User: A tryptophan on a strand stands out in this site on the metalloregulator ArsR/SmtB family transcription factor from Nitrincola. How does my 93-residue minibinder meet it?

Target: MDAVVFFKCLSDSTRLRIINLLQQRGELCVCELMTALQESQPKVSRHLAQLRNCGLLKDQRRGQWVYYRINPALPAWTADVLNASCQGESQQLASDQQNLLNQQSTDPCGQPDTL

Starting design: MNRILTKPEQEDFLMAMEDLLIPLFKENGVDQEEAFDDYDKHMEEVLKQPGLTPSTMNKAFAELLFKLKRKFGLDEELVLEVKEEMEEVIKNN

Structure prediction before any mutation:
């Protein structure tokens, strides 16, 4: 992957937050990302599509849900950059992850706080 | 084709809409961040409705297109081409 393409794709606050969340969590669905970011589904889906189109994300359908993960085919140097990004953005990342922990739902994609 | 859409299917339609809107905004020299704010607000309200079908999603997209056309002065022929392309996405789903 061209490094300029990689950094251009990450030059947005929402996309950077998504990538950092996925680096820490492995896989998330759109509803989990909406909860973590406290953003609307159209906005989150738009940034996910941009990240997929530039080659940073992969999506996989499992049952009724689409899961997103960092593209495992990315060059090894990108892993070091993403780890540094998580460390440099640690306050925002911790806040975003706390939003997921505060949400008590057995089905976060498509259902509100269901116990 | 007028089945109730699952959450992944709703996401597929949102991504298809965005794929059509990006070149439309670029061709018309529109500030994409401002235009997508309007898209986000419009579609957020649409997605709150229960029982969404491909037909209701298509109708919602057509309403959005004409709102964006009026606000940003988009070229009418390009708007109609995007509307027809979305109708093809609906038929091929």
């Amino acid at each position: 992957m061209d490094a300029v393409v990689f950094f251009k794709c990450l030059s947005d606050s929402t996309r950077l937050r998504i990538i950092n969340l996925l680096q820490q969590r492995g896989e998330l669905c759109v509803c989990e990302l909406m909860t973590a970011l406290q953003e609307s589904q159209p906005k989150v889906s738009r940034h996910l599509a941009q990240l997929r189109n530039c080659g940073l994300l992969k999506d996989q359908r499992r049952g009724q849900w689409v899961y997103y993960r960092i593209n495992p085919a990315l060059p090894a140097w990108t892993a070091d950059v993403l780890n540094a990004s998580c460390q440099g953005e640690s306050q925002q990342l911790a806040s975003d992850q706390q939003n997921l922990l505060n949400q008590q739902s057995t089905d976060p994609c498509g259902q509100p706080d269901t116990l | 084709m007028n089945r109730i859409l699952t959450k992944p299917e709703q996401e597929d339609f949102l991504m298809a809409m965005e794929d059509l809107l990006i070149p439309l905004f670029k061709e018309n020299g529109v500030d994409q961040e401002e235009a997508f704010d309007d898209y986000d607000k419009h579609m957020e309200e649409v997605l709150k409705q229960p029982g969404l079908t491909p037909s209701t999603m298509n109708k919602a997209f057509a309403e959005l297109l004409f709102k964006l056309k009026r606000k940003f002065g988009l070229d009418e022929e390009l708007v109609l081409e995007v509307k027809e392309e979305m109708e093809e996405v609906i038929k091929n789903n």

Expert: That tryptophan is target W65, and binder K7 and P8 rest against it from helix 1. The same helix continues past target Y68, S45 and R46, while helix 2 gathers around target P42. Every structure and outcome here comes from computation, with nothing measured.

User: What does E18D do?

Expert: Binder E18, in helix 1, lies against target R46 and hydrogen-bonds to its backbone. The mutant ranks far higher than the start. D18 still touches R46 but gives up the hydrogen bond. A shorter side chain may fit more easily here, though the contacts don't explain so large a gain. This becomes the working design, the one that new edits are made on and compared with.

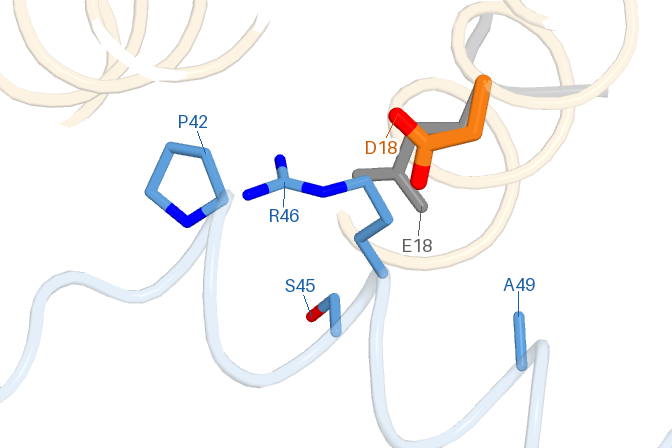
Binder E18D near target R46 and A49, with the old side chain gray, the new one orange and target residues blue. Dashes in these pictures mark polar contacts in a single prediction; the description keeps to bonds found in a majority of the models.

User: And T6S?

Expert: Binder T6 sits in a loop, with no steady contact with the target. The ranking is essentially unchanged. Serine finds no lasting partner either, which probably explains why the lost methyl group matters little. T6 stays.

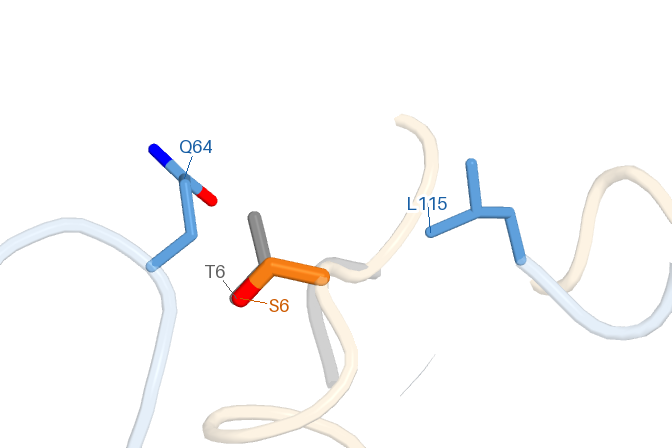
Binder T6S with target Q64 and L115.

User: What about P8K+I22H?

Expert: Both are in helix 1, where P8 nestles against target Q64, W65 and V66, and I22 has no consistent partner. This mutant comes out far behind in the prediction and is dropped. K8 touches target R61 and V66, leaving Q64 and W65, while H22 hydrogen-bonds to target Q50. A lysine beside an arginine may be unfavorable, but the two edits' effects can't be separated.

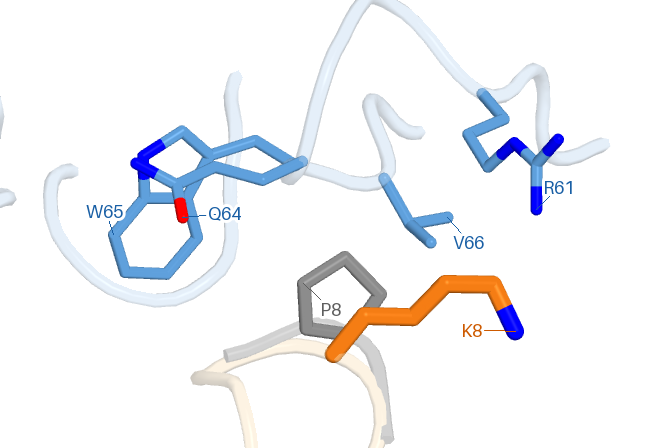
Binder P8K among target R61, Q64, W65 and V66.

User: How does P8R fare alone?

Expert: It replaces the same proline against target Q64, W65 and V66, and the mutant ranks lower. R8 makes a backbone-to-backbone hydrogen bond with target Q64 and touches V66, but it leaves W65 and brings its positive charge close to target R61. Repulsion and lost packing could both contribute.

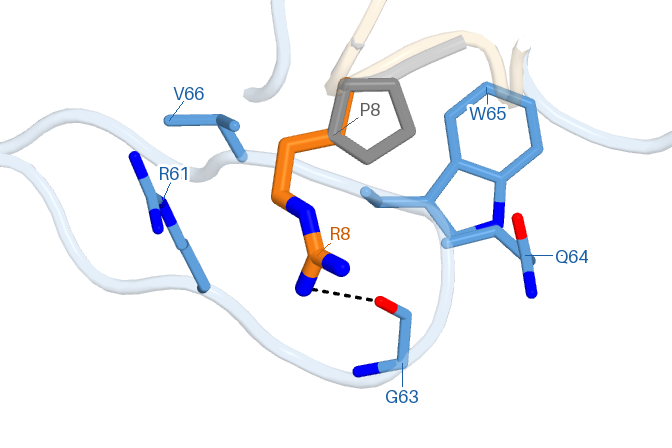
Binder P8R with target R61, Q64, W65 and V66.

User: And P8L?

Expert: This puts a larger nonpolar group where proline meets those three target residues. The mutant is less likely to bind, by the model, so P8 stays. Leucine keeps the same partners, but binder E11 switches its hydrogen bond from target Y68 to S45, and binder M15 loses target S45. Since leucine is neutral, charge can't be the whole story at this position; extra bulk may nudge the helix.

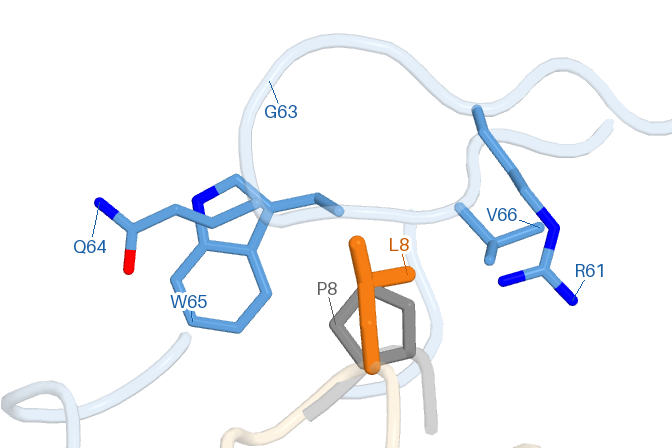
Binder P8L beside target Q64, W65 and V66.

User: What happens with D40R?

Expert: Binder D40, in helix 2, touches target P42 and K43 and forms a salt bridge with target R46. The edit is predicted to destabilize the complex greatly and is discarded. No reliable bound arrangement emerges, so there are no new contacts to read. A long, positive side chain plausibly suits the neighborhood of target K43 and R46 poorly.

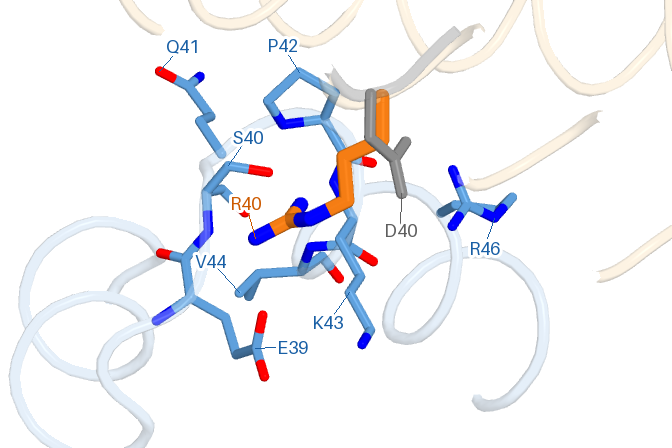
Binder D40R, laid onto the working design's pose, near target P42, K43 and R46.

User: And D40V at the same spot?

Expert: This also removes the aspartate that pairs with target R46. The mutant comes out ahead in the prediction. V40 sits against target P42, K43 and R46, and the binder shifts. The backbone of binder K7 now hydrogen-bonds to target Q41, while binder E11 hydrogen-bonds to target S45 and binder L14 touches it. Binder P8 loses target V66, and binder M15 loses target S45 and A49. A compact, neutral group may suit the nonpolar stems of lysine and arginine, or the gain may come from the shift. The working design now carries E18D+D40V.

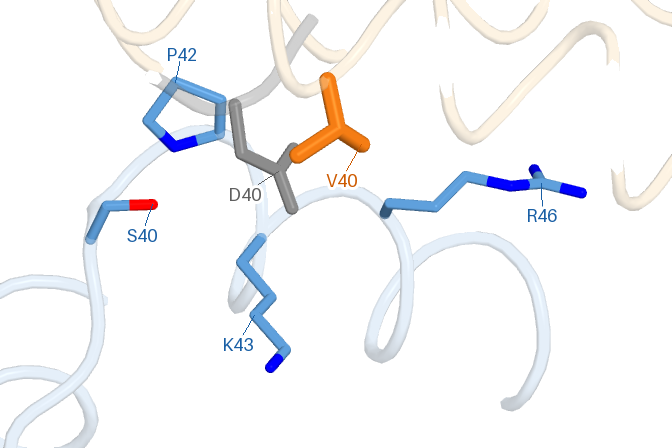
Binder D40V with target P42, K43 and R46.

User: What does L14E do?

Expert: Binder L14, in helix 1, lies across target Q41, P42 and S45. The mutant ranks lower, so leucine remains. E14 keeps those neighbors and adds a hydrogen bond to Q41. Other contacts appear, including a salt bridge from binder D19 to target R52, but the newly formed hydrogen bonds of binder K7 and E11 disappear, and binder V40 leaves target P42. Partly burying a charge may cost more than the new bonds repay.

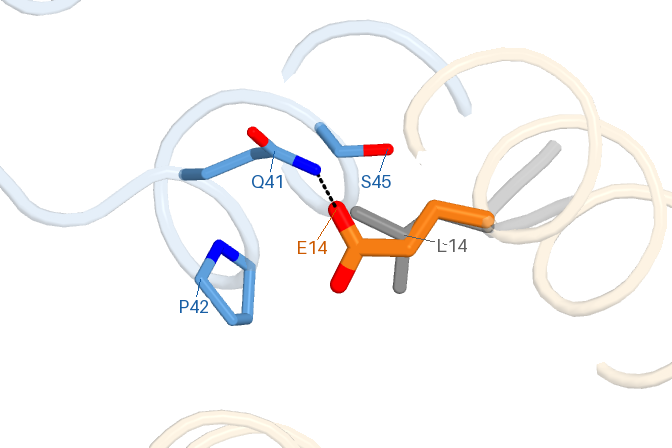
Binder L14E against target Q41, P42 and S45.

User: How about K7S+D12E?

Expert: In helix 1, K7 now touches target C31 besides its backbone bond to target Q41, and binder D12 forms a salt bridge with target R61. The prediction puts this mutant about level, and neither edit is kept. S7 retains the backbone bond and adds a side-chain one to Q41. E12 preserves the salt bridge and reaches target V66. The main interactions survive, which may be why little changes.

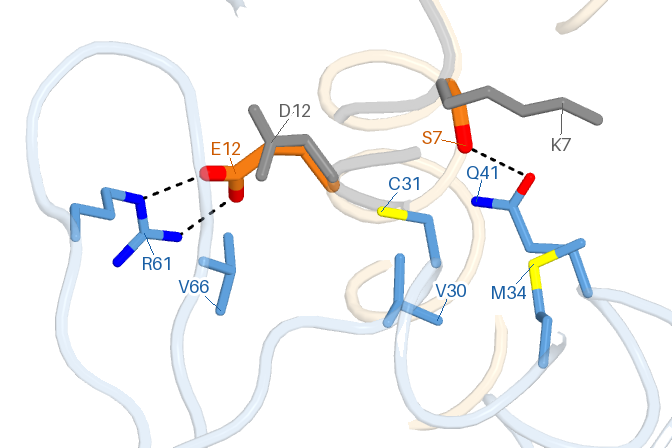
Binder K7S+D12E with target C31, Q41, R61 and V66.

User: And K7R+E11F?

Expert: Along with that lysine by target C31 and Q41, this replaces helix 1's E11, which touches target V30 and hydrogen-bonds to target S45 and Y68. By the model, binding is about as likely as before. R7 leans on target W65, and F11 on target V30, S45 and L48. Binder M15 gains packing there too but loses target V66, and binder D18 loses a salt bridge it has acquired with target R46. Nonpolar contact may offset the lost polar bonds. The working design is unchanged.

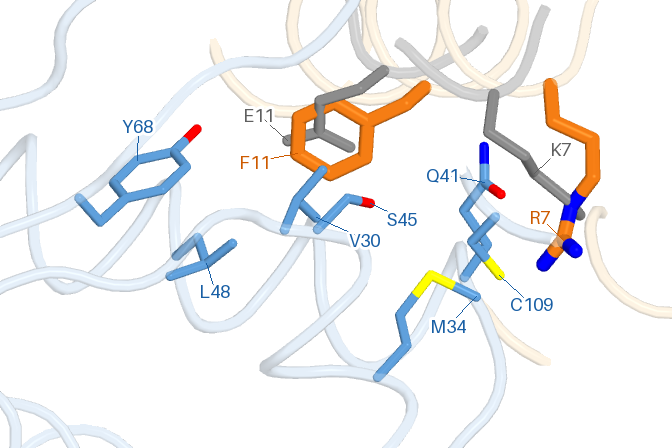
Binder K7R+E11F with target V30, Q41, S45, L48 and Y68.

User: What about P8A?

Expert: In the shifted pose, P8 rests on target Q64 and W65. The mutant ranks about the same and isn't adopted. A8 touches only W65. Set beside arginine and leucine, this suggests that small size matters more than the proline ring, although those edits precede the shift.

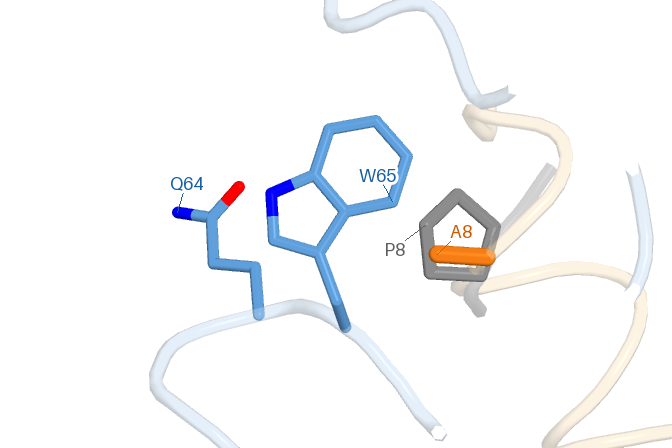
Binder P8A next to target Q64 and W65.

User: And M43I?

Expert: Binder M43 meets target P42 from helix 2. The mutant comes out neither clearly ahead nor behind, so M43 stays. Isoleucine also meets P42, suggesting that either nonpolar side chain serves. Elsewhere, binder D19 and I22 gain target contacts while binder K7 and V40 lose some, perhaps an even trade.

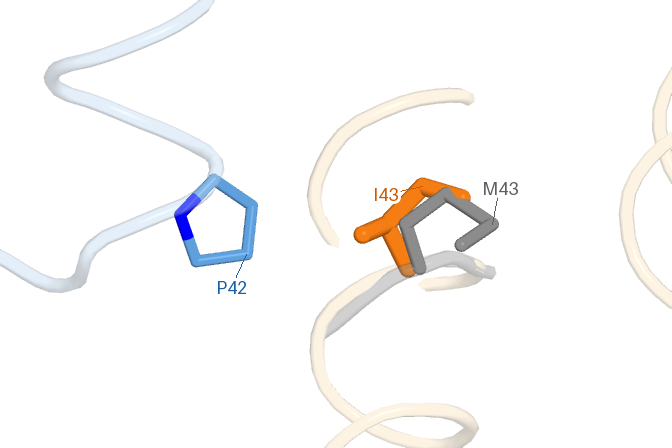
Binder M43I beside target P42.

User: What comes of M15H+I22K?

Expert: On helix 1, M15 currently contacts target R52 and V66, while I22 only grazes target R46 and N53. Predicted stability hardly moves, and the pair is left out. H15 lies against target R52 and hydrogen-bonds to it, possibly compensating for the methionine's packing. K22 just brushes target N53.

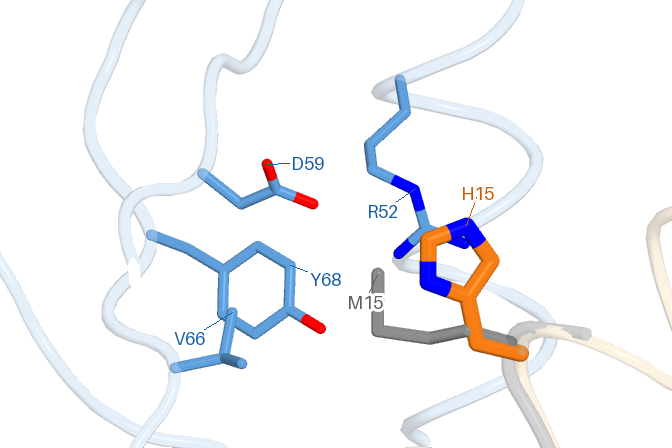
Binder M15H with target R52, D59, V66 and Y68.

User: And D18S+D19Q?

Expert: These are neighbors in helix 1. D18 touches target A49 and has its salt bridge with target R46, while D19 scarcely reaches target R52. The mutant is more likely to bind, by the model. S18 stays against R46, and Q19 rests on A49 and hydrogen-bonds to its backbone. Binder M15 moves onto target L48 and A49, and binder I22 reaches A49 too, though some contacts go, including binder K7's backbone bond. Closer packing around A49 may outweigh the lost salt bridge, but neither edit can be credited alone. Both join the working design.

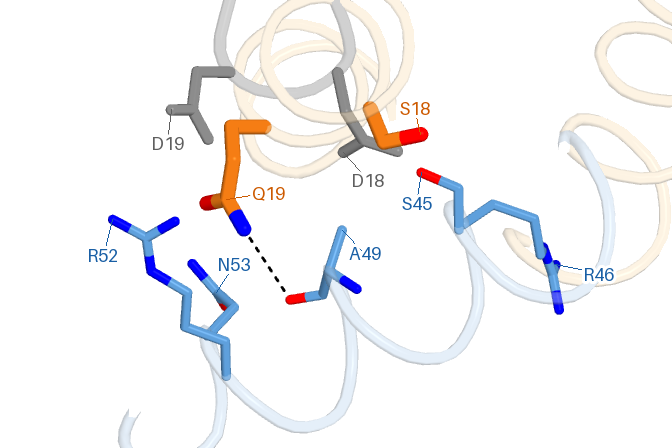
Binder D18S+D19Q with target R46, A49 and R52.

User: What does K7M do?

Expert: At this point binder K7 lies against target W65. The ranking stays about where it is. M7 keeps W65, adds target C31, M34 and Q41, and makes a backbone hydrogen bond to Q41. The contacts don't explain why this broader footprint brings no gain. K7 is retained.

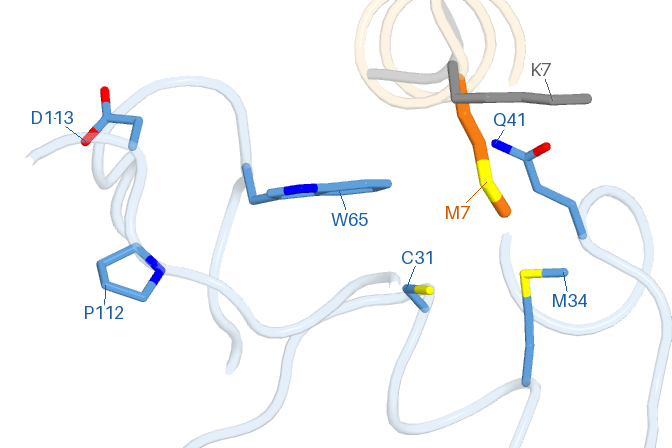
Binder K7M among target C31, M34, Q41 and W65.

User: And P8L+E33W?

Expert: Binder P8 touches target Q64 and W65. Binder E33, in helix 2, forms salt bridges with target R15 and R46 and a hydrogen bond with target Q50, though it sits near the like-charged target D12. Together the edits are predicted to destabilize the complex, and neither is kept. L8 holds the proline's partners, but W33 touches only target D12, and binder F36 loses target Q50. Losing the salt bridges plausibly hurts, yet P8L alone ranks lower in an earlier design, so the blame can't be assigned to E33W.

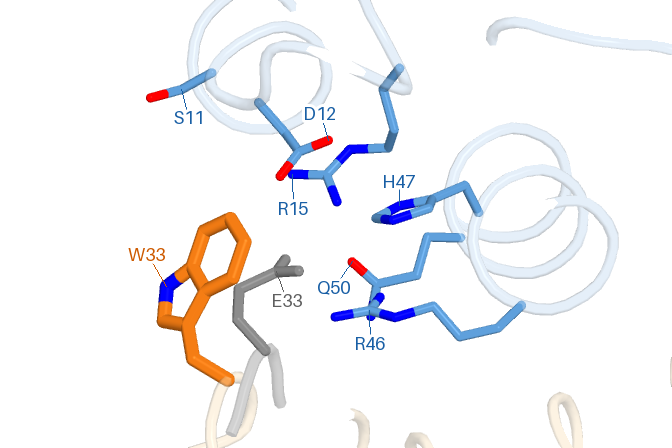
Binder E33W with target D12, R15, R46 and Q50.

User: Which design is best overall?

Expert: The one carrying E18S+D19Q+D40V relative to the start. It ranks far higher than the starting design, and its interface is predicted with confidence.

Final design: MNRILTKPEQEDFLMAMSQLLIPLFKENGVDQEEAFDDYVKHMEEVLKQPGLTPSTMNKAFAELLFKLKRKFGLDEELVLEVKEEMEEVIKNN

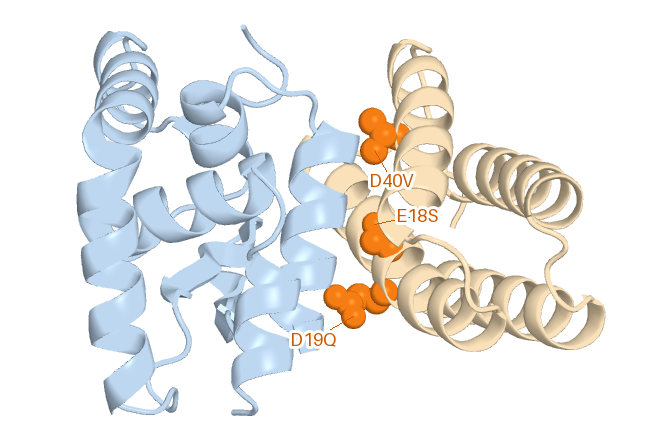
The whole final complex, with the target pale blue, the binder pale orange and the side chains of E18S+D19Q+D40V as orange spheres.

User: So what does this target want from a binder?

Expert: Along helix 1, the predictions favor a small residue at position 8 against target W65, and leucine over glutamate at 14, by target Q41 and P42. They favor a short side chain at 18 beside target R46, with serine doing well alongside a glutamine at 19 that bonds to target A49. Either acidic residue at binder position 12 pairs with target R61, while positions 7, 11 and 15 contact the target but appear to accept varied chemistry.

Along helix 2, they favor compact, neutral valine at 40 against target K43 and R46, and accept methionine or isoleucine at 43 on target P42. Glutamate at 33, facing target R15 and R46, looks worth keeping, though no mutant isolates it. Binder F36 and Y39 also cover target R46, and binder E44 and L47 cover target P42, all untested by edits.

The things to avoid are long or bulky side chains at binder position 8, glutamate at 14 and arginine at 40. Above all, the predictions seem to favor a comfortable fit around the target helix bearing P42, R46 and A49, even at the price of a hydrogen bond or salt bridge.